A helical binder on a surface built largely of strands faces a chemical problem. Its backbone hydrogen bonds are mostly spent within its helices, so its side chains must cover the nonpolar patches and satisfy any polar groups they shield from water. This site, on a CNH domain-containing protein from Spiruromorpha, mixed aliphatic and aromatic residues with scattered charges. The complexes described here were modeled, and every binding outcome was predicted from them rather than measured.

Target sequence: MYIYIYVCAYVYICIYGKNKRGYDLLMCRSFEKKAVSELCCIARHDILLCLTDSQLAVHDLSEPFALKALIADVRPIYAFCATVSEADGLLYVAVSARKKIFLYKWLVDEFARIHFDMTNSFFPDNVHYMTWCGPIISVAVQNEYYYMAAFPLKEDAVSVKKLFDIGSKTECPVIVGLPDRKLIGYCRDNFLFFQEYYGAVNPLSEVKFSDAVLNIGLLFTH

Starting minibinder, 63 residues in three helices: SSIESILKPLQEIAEFLKSNNNASKEEIFHVLFKILQRFAKKNFSIEEMHELFKKVISMVDKL

Structure prediction before any mutation:
């Protein structure tokens, strides 16, 4: 069973389950009085990641969604993304602050900060949108797309690369992953483009776009 | 309606993923869910999101 959870109107959490008959709404309830900026369910670890008041918290996934931990050494946090590593089964969380990314590993009841050296690799602004697909963290900043290889973890400085050399921008950046196919989708100017990703060595060294281009239309207009 | 205008591009994405990537219904739904999740907190009431989510589920099931 897959569990999908989202925030609606900044206060409601809706949980959907996929079973053999399709998708059913399992629960929808008010979670907190504070606006929730971003939410991520990690079913394998029975936790809920919640970004509120510029701070990232870990809650139990089951009622009453008790607070388990916080990232306390970095604030304000503008965005986060998470992945469960195929190599070790552990939960990794990346947060954006101070125009760069900080990396953490989840250990039972606490976060352990990982040395993730972004020396000389600051973004041009704070990152408000980021996605983790396989070994790759992709972000949108000032309506441009950037990426970096997060795995394997390296002692050397991590290099941030701009996805498009031609400087194209988008009004409403969207990043989605197809991890079973090792594809990352990016929305640019009402078109959705897919590219392949590799392992950690050279994940986006050659940008390849699908020939198929989609018009995403009204979804991304003001 | 605003729901119907949002569903059209979502259906185009779903059909593209099916035709060009041979994506499973589960993969397609995951992509559409991530797109909806990005915009849910900003643009829709709880009732609108329930309606939209049900229609997306139905759309994917018919692929």
């Amino acid at each position: 069973m897959y569990i999908y959870i989202y925030v609606c109107a900044y206060v409601y959490i809706c949980i959907y389950g996929k079973n053999k008959r399709g998708y059913d709404l399992l629960m929808c309830r008010s979670f907190e009085k504070k606006a929730v900026s971003e939410l991520c369910c990690i079913a394998r670890h029975d936790i809920l990641l919640c970004l509120t008041d510029s701070q990232l918290a870990v809650h139990d996934l089951s009622e009453p969604f008790a607070l388990k931990a916080l990232i306390a050494d970095v604030r304000p946090i503008y965005a986060f993304c998470a992945t469960v590593s195929e190599a070790d089964g552990l939960l990794y969380v990346a947060v954006s602050a101070r125009k760069k990314i900080f990396l953490y590993k989840w250990l039972v009841d606490e976060f352990a900060r990982i040395h993730f050296d972004m020396t000389n690799s600051f973004f041009p602004d704070n990152v408000h949108y980021m996605t983790w697909c396989g070994p790759i963290i992709s972000v949108a900043v000032q309506n441009e797309y950037y990426y970096m290889a997060a795995f394997p973890l390296k002692e050397d400085a991590v290099s941030v690369k701009k996805l498009f050399d031609i400087g194209s921008k988008t009004e409403c950046p969207v990043i989605v992953g197809l991890p079973d196919r090792k594809l990352i989708g990016y929305c640019r100017d009402n078109f959705l483009f897919f590219q392949e990703y590799y392992g950690a060595v050279n994940p986006l060294s050659e940008v390849k776009f699908s020939d198929a281009v989609l018009n995403i239309g009204l979804l991304f207009t003001h | 309606s605003s729901i119907e205008s949002i569903l059209k591009p979502l259906q185009e994405i779903a059909e593209f993923l099916k035709s060009n990537n041979n994506a499973s219904k589960e993969e397609i739904f995951h992509v559409l869910f991530k797109i909806l999740q990005r915009f849910a907190k900003k643009n829709f009431s709880i009732e609108e999101m329930h309606e939209l989510f049900k229609k997306v589920i139905s759309m994917v099931d018919k692929l």

The first design made two edits to the binder, Ser5Ile and Glu26Gln. Ser5, in helix 1, had grazed target Leu218, while Glu26, in helix 2, had formed a salt bridge with target Lys18. Predicted affinity fell, and the starting design remained the running best. No reliable binding pose emerged, so loss of the charge pair was only a plausible cause.

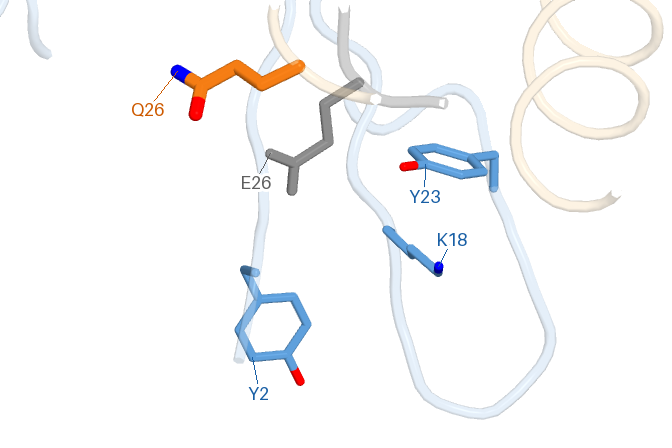
Glu26Gln is shown with the old side chain in gray, the new one in orange, and target Tyr2, Lys18 and Tyr23 in blue. Throughout, dashed lines are the polar contacts of just the one model drawn; the description keeps to bonds found in a majority of the models.

Ser5Lys and Glu12Lys changed two peripheral residues of helix 1, the first brushing target Leu218 and the second target Leu214 and Asn215. Predicted affinity rose, and both edits were carried forward. The lysines made only glancing contact, with target Leu218 and Leu214 respectively. The contacts did not explain the gain, though the change in net charge may have contributed.

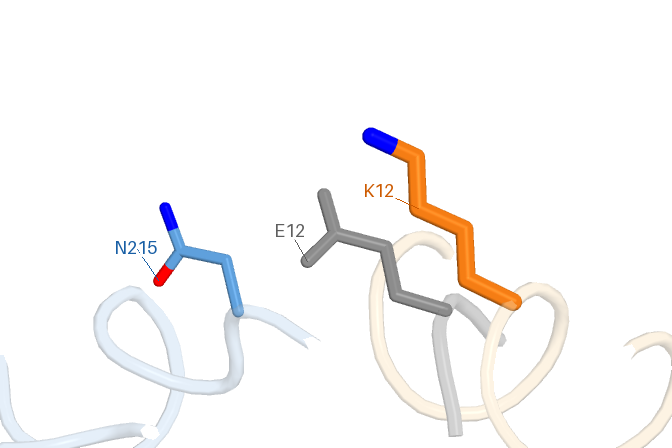
Glu12Lys is shown beside target Asn215.

The next design combined Lys5Arg, Asn21Pro and Val31Ile. Lys5 had skimmed target Leu218, Asn21 had made a backbone hydrogen bond to target Arg181, and Val31 had rested on target Val176 and Leu178. The result was a fall in predicted affinity. Arg5 found no lasting partner, Pro21 lost the hydrogen bond, and Ile31 kept the valine's contacts. Binder Ile13 and Phe16 also lost packing, suggesting that the proline or the bulkier isoleucine had unsettled helix 1.

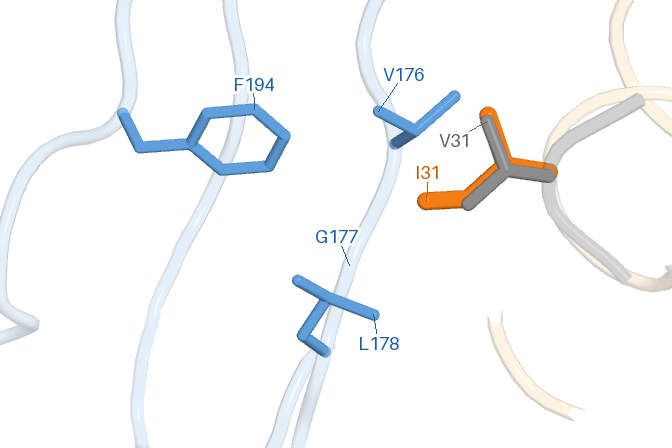
Val31Ile appears with target Val176, Gly177, Leu178 and Phe194.

Lys5Gln and Lys12Arg replaced the lysines that lightly touched target Leu218 and Leu214. Predicted affinity was essentially unchanged, and the running best kept its lysines. Gln5 still grazed target Leu218, Arg12 grazed target Val213, and binder His50 lost its hydrogen bond to target Tyr16. A positive charge at position 5 appeared dispensable.

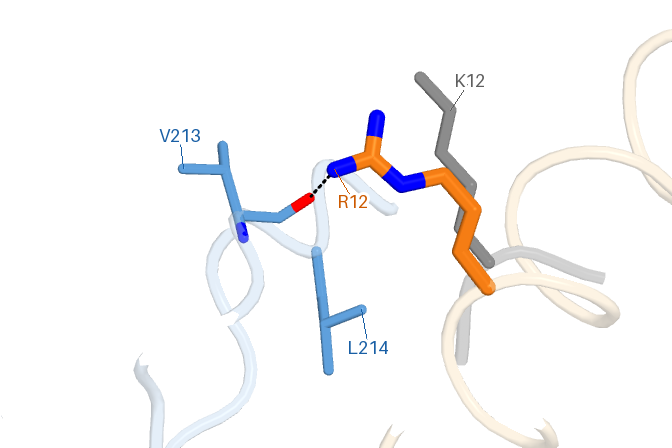
Lys12Arg is drawn with target Val213 and Leu214.

Ile6Glu and Phe29Trp altered two nonpolar contacts, that of Ile6 with target Leu219 and that of Phe29 with target Tyr4. Here predicted affinity fell. Glu6 still lay against target Leu219 and added a hydrogen bond to its backbone, while Trp29 stayed on target Tyr4. The cost of stripping water from a carboxylate may have outweighed the new bond, or the larger ring may have fitted less well.

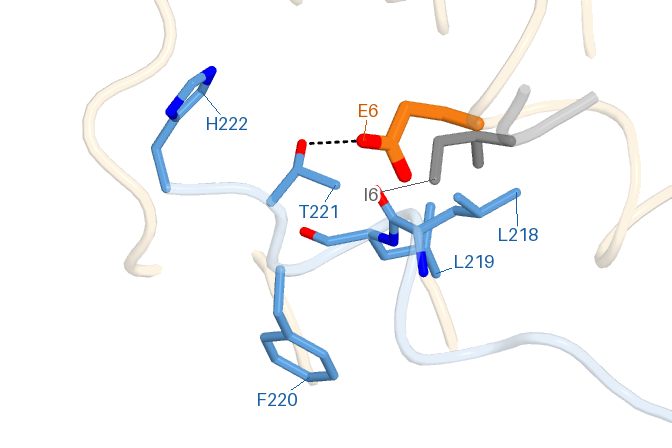
Ile6Glu is shown along the target segment from Leu218 to His222.

Phe16His was paired with Gln37Leu. In helix 1, Phe16 had lain against target Phe194 and Ala212; in helix 2, Gln37 had hydrogen-bonded to the backbone of target Ile5. The pair lowered predicted affinity. His16 contacted target Ala212 and Leu214 but left Phe194, and Leu37 merely brushed target Val7. An aromatic contact and a hydrogen bond had both gone, and either loss could have been responsible.

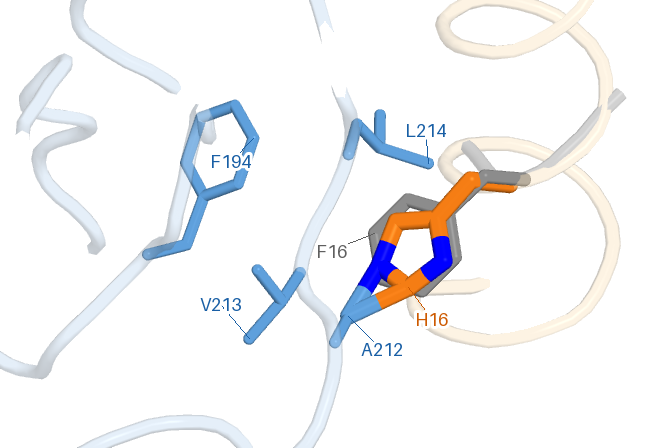
Phe16His appears among target Phe194, Ala212, Val213 and Leu214.

Another design carried Ile6Val and Glu27Pro. Ile6 had contacted target Leu219, while Glu27 had lain on target Leu178 and formed a salt bridge with Arg181, close to the like charge of target Asp180. Predicted affinity fell. The shorter Val6 held no stable contact, Pro27 only skimmed target Leu178 and Asp180, and binder Asn22 lost its backbone hydrogen bond to target Arg181. Two separate attachments had probably weakened at once.

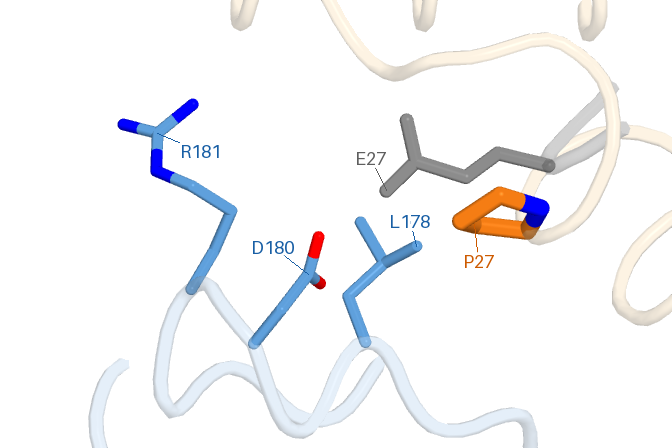
Glu27Pro is shown with target Leu178, Asp180 and Arg181.

Phe29Leu, Phe39Ile and Ile57Phe redistributed the aromatic rings. Phe29 had contacted target Tyr4, Phe39 target Cys172, Leu219 and Phe220, and Ile57, in helix 3, target Tyr23. Predicted affinity rose, making this design the running best. Leu29 now met target Tyr23, Ile39 retained target Leu219 and Phe220, and Phe57 spanned target Ile3, Tyr16 and Tyr23. The ring's wider coverage of this tyrosine-rich patch was a plausible source of the gain, although no edit was tested alone.

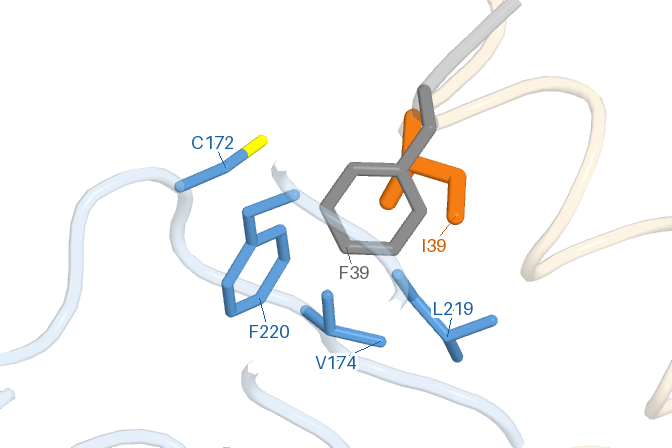
Phe39Ile is drawn with target Cys172, Val174, Leu219 and Phe220.

Pro9Met and Gln37Asn followed. Pro9, in helix 1, had sat against target Leu218 and Leu219, and Gln37 had by now been bonding to the backbone of target Tyr4. Predicted affinity fell. The binder shifted, Met9 settled on target Val213, binder Leu10 left target Leu219, and Asn37 scarcely reached target Val7 and Cys8. The long methionine may have drawn helix 1 from its seat.

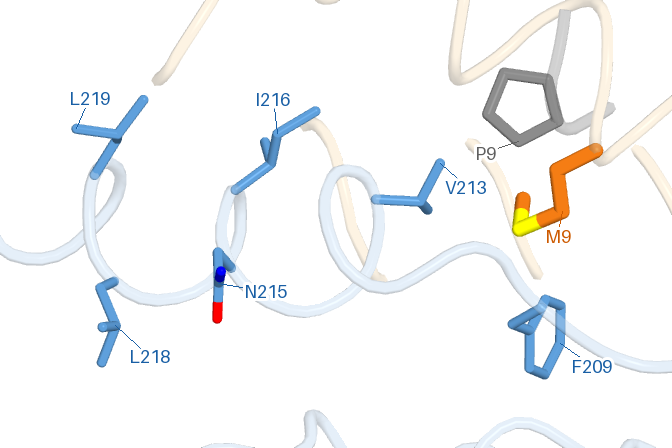
Pro9Met is shown with target residues including Val213, Leu218 and Leu219.

Phe44Tyr and Phe53Leu changed a loop residue that brushed target Val7 and a helix 3 residue that covered target Ile5 and Tyr16. Predicted affinity held steady, and neither edit was kept. Tyr44 had no persistent contact, while Leu53 retained only target Tyr16. An aromatic ring at position 53 seemed unnecessary.

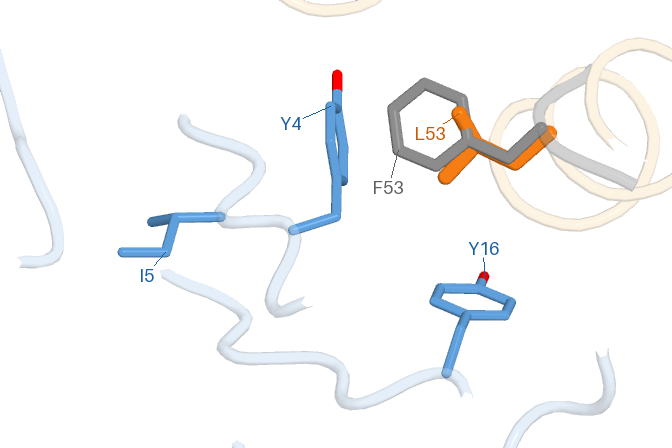
Phe53Leu appears beside target Tyr4, Ile5 and Tyr16.

Pro9Met was then combined with Ala23Pro and His50Asn. Pro9 had rested on target Leu218 and Leu219, the loop residue Ala23 had grazed target Arg181, and His50 had hydrogen-bonded to target Tyr16 while contacting Leu25. Predicted affinity fell sharply. In a shifted pose, Met9 met target Phe209 and Val213, as binder Leu10 and Ile13 gave up contacts with target Leu219, Leu214 and Ile216. Pro23 reached target Leu178, and Asn50 kept the hydrogen bond but lost the packing. Both designs with Met9 thus rearranged the contacts of helix 1, suggesting a shared cause without isolating it.

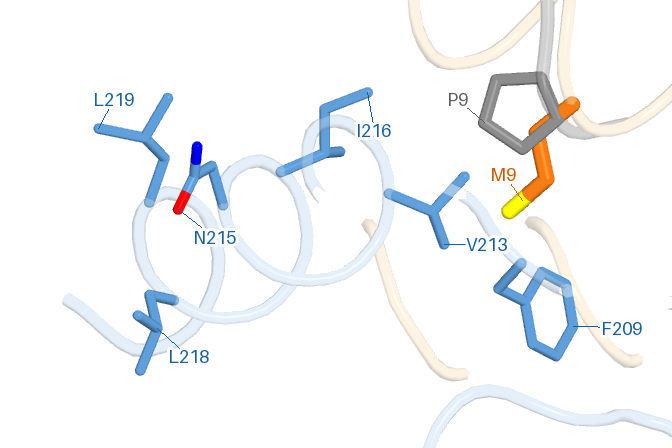
Pro9Met is drawn with target residues including Phe209, Val213 and Ile216.

Ile13Asp and Ala23Glu introduced two carboxylates. Ile13 had nestled among target Leu192, Leu214 and Ile216, whereas Ala23 had only skimmed target Arg181. A large fall in predicted affinity followed, and the binder could not be placed with confidence. The likelier cause was Asp13, since a cluster of hydrocarbon side chains offers a charge nothing in exchange for its water.

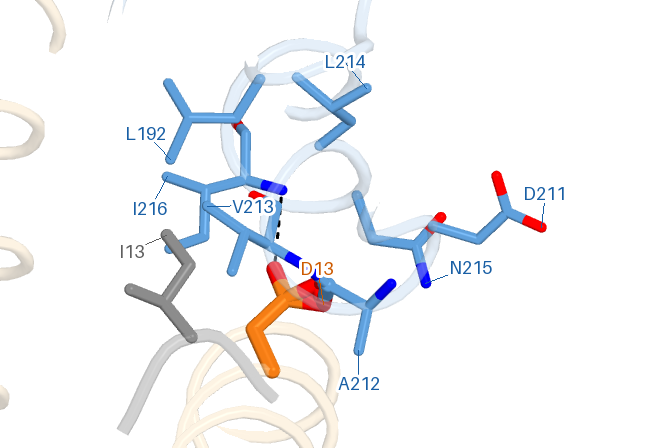
Ile13Asp is shown with target residues including Leu192, Leu214 and Ile216.

Gln37Asn was next paired with Phe53Ala. Gln37 had bonded to the backbone of target Tyr4, and Phe53 had covered target Ile5 and Tyr16. Predicted affinity rose, and both edits entered the running best. In a shifted pose, Asn37 hydrogen-bonded to the backbone of target Tyr6 and Cys8 and lay against Tyr6. Ala53 kept target Tyr16, while binder His30 and Phe33 gained target Ile5 and binder Glu26 gained target Ile3. Removing the ring may have let helix 2 settle where the shorter amide could reach the strand. Asn37 had made no such bonds alongside Met9, so its value seemed to depend on context.

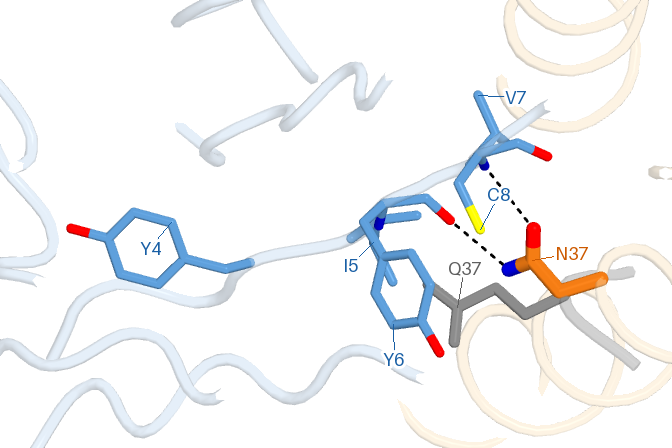
Gln37Asn appears along the target strand from Tyr4 to Cys8.

Asn21Leu and Asn22Gly edited the end of helix 1 and the adjoining loop. Asn21 had contacted target Leu178 and Leu183, and Asn22 had made a backbone hydrogen bond to target Arg181. There was no appreciable change in predicted affinity, and the running best stood. Leu21 lay on target Leu183 and Phe194, apparently an even trade, and Gly22 preserved the bond, which needed no side chain.

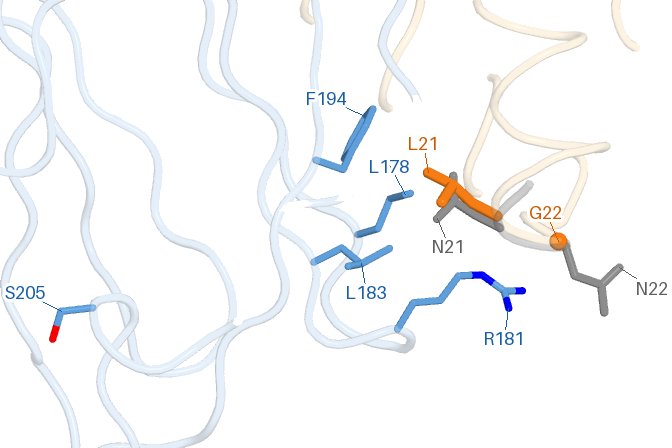
Asn21Leu and Asn22Gly are shown with target Leu178, Arg181, Leu183, Phe194 and Ser205.

A related design carried Lys5Leu, Asn21Val and Asn22Asp. Lys5 had no stable partner at this stage, while the asparagines had engaged target Leu178, Leu183 and Arg181 as before. Predicted affinity stayed level, and the edits were not retained. Leu5 remained free, Val21 contacted target Leu183, and Asp22 kept the backbone bond, again suggesting that the side chain at position 22 mattered little.

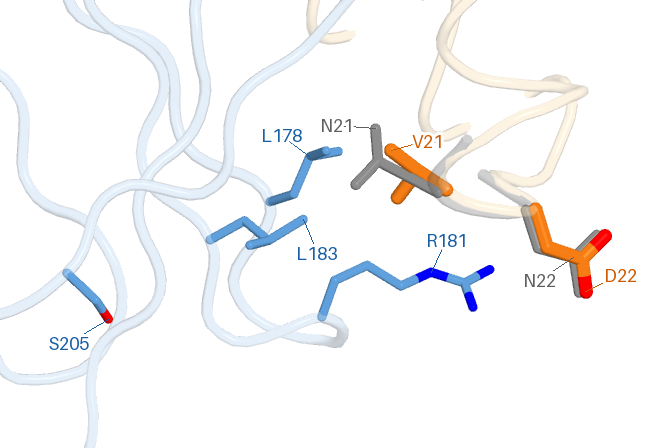
Asn21Val and Asn22Asp are drawn with target Leu178, Arg181, Leu183 and Ser205.

Glu26Asn came together with Phe57Tyr. Glu26 had touched target Ile3 and paired with Lys18, and Phe57 had covered target Ile5, Tyr16 and Tyr23. Predicted affinity fell. The binder moved, leaving Asn26 on target Met1 without a salt bridge and Tyr57 on target Ile3 and Tyr23. Both neutral replacements of Glu26 had now accompanied a fall, which hinted that its charge mattered, though the added hydroxyl could also have disturbed the ring's fit.

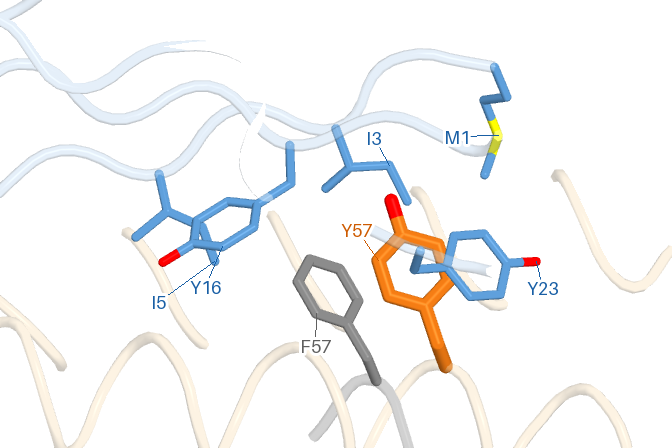
Phe57Tyr appears with target Met1, Ile3, Ile5, Tyr16 and Tyr23.

Lys34Arg and Phe57Asn changed helices 2 and 3. Lys34 had lain across target Tyr129 and Val176 and hydrogen-bonded to Thr131, while Phe57 had rested on target Ile5, Tyr16 and Tyr23. This design lowered predicted affinity. Arg34 kept the bond to target Thr131 and added others to the backbone of target Met130 and Ile175, but Asn57 retained only target Tyr23. The added polar contacts probably did not repay the lost nonpolar packing.

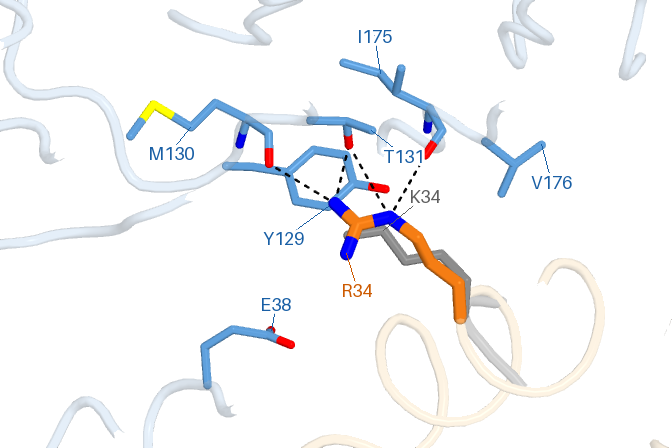
Lys34Arg is shown with target residues including Tyr129, Met130, Thr131 and Ile175.

Asn21Asp, Glu27Arg and Lys34Glu rearranged the charges. Asn21 had contacted target Leu178 and Leu183, Glu27 had paired with target Arg181, and Lys34 had engaged target Tyr129, Thr131 and Val176. Predicted affinity fell steeply. Arg27 formed a salt bridge with target Asp180 instead, and Asp21 moved onto target Arg181, but Glu34 hardly reached target Thr131. Binder Asn22 and Arg38 also lost their hydrogen bonds to target Arg181 and Pro173. The new ion pair apparently could not offset the wider disruption.

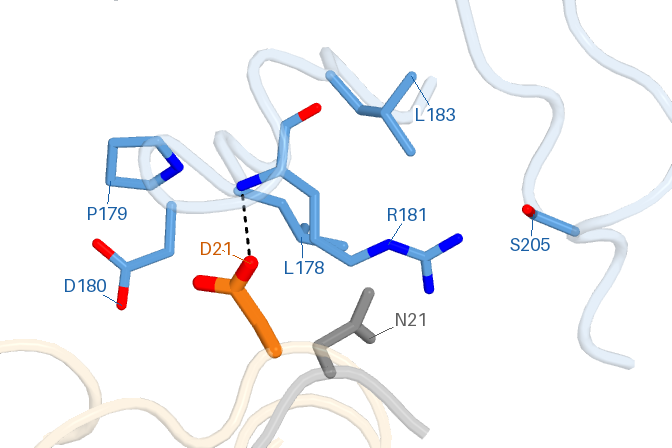
Asn21Asp is drawn with target residues including Leu178, Asp180, Arg181 and Leu183.

The best design overall carried Ser5Lys, Glu12Lys, Phe29Leu, Gln37Asn, Phe39Ile, Phe53Ala and Ile57Phe. Its predicted affinity was far above that of the start, and its interface was modeled with confidence.

Final sequence: SSIEKILKPLQKIAEFLKSNNNASKEEILHVLFKILNRIAKKNFSIEEMHELAKKVFSMVDKL

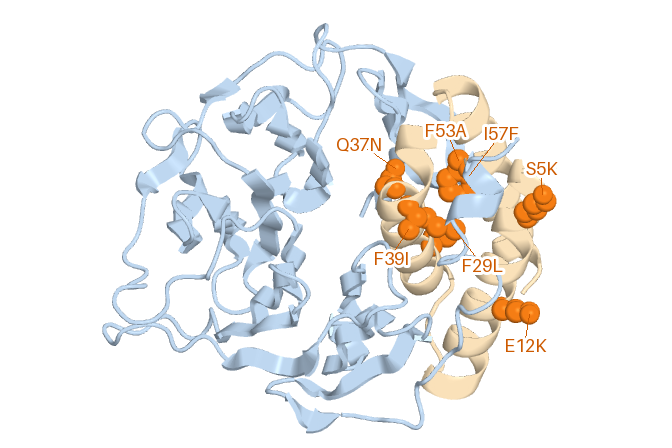
The final complex is shown with the target in pale blue, the binder in pale orange, and the side chains that differ from the start as orange spheres.

The predictions favored a nonpolar face on helix 1, with Ile6 on target Leu219, Ile13 on target Leu192, and Phe16 and Leu17 on target Phe194. On helix 2 they favored matched polar groups: glutamates at 26 and 27 for target Lys18 and Arg181, lysine at 34 for target Thr131 and its nonpolar neighbors, and a short amide at 37 for the backbone of target Tyr6 and Cys8, when accompanied by alanine at 53. On helix 3 they favored His50 bonded to target Tyr16 and a phenyl ring at 57 across target Ile5, Tyr16 and Tyr23. Binder positions 5 and 22 tolerated varied side chains, and position 21 accepted leucine or valine.

Because edits always came in groups, the cautions were inferences. The predictions disfavored carboxylates at binder positions 6, 13, 21 and 34, loss of the negative charge at 26 or 27, proline at 21 or 27, methionine at 9, and more polar side chains at 16 or 57. Added hydrogen bonds were best received when the surrounding nonpolar surface stayed covered.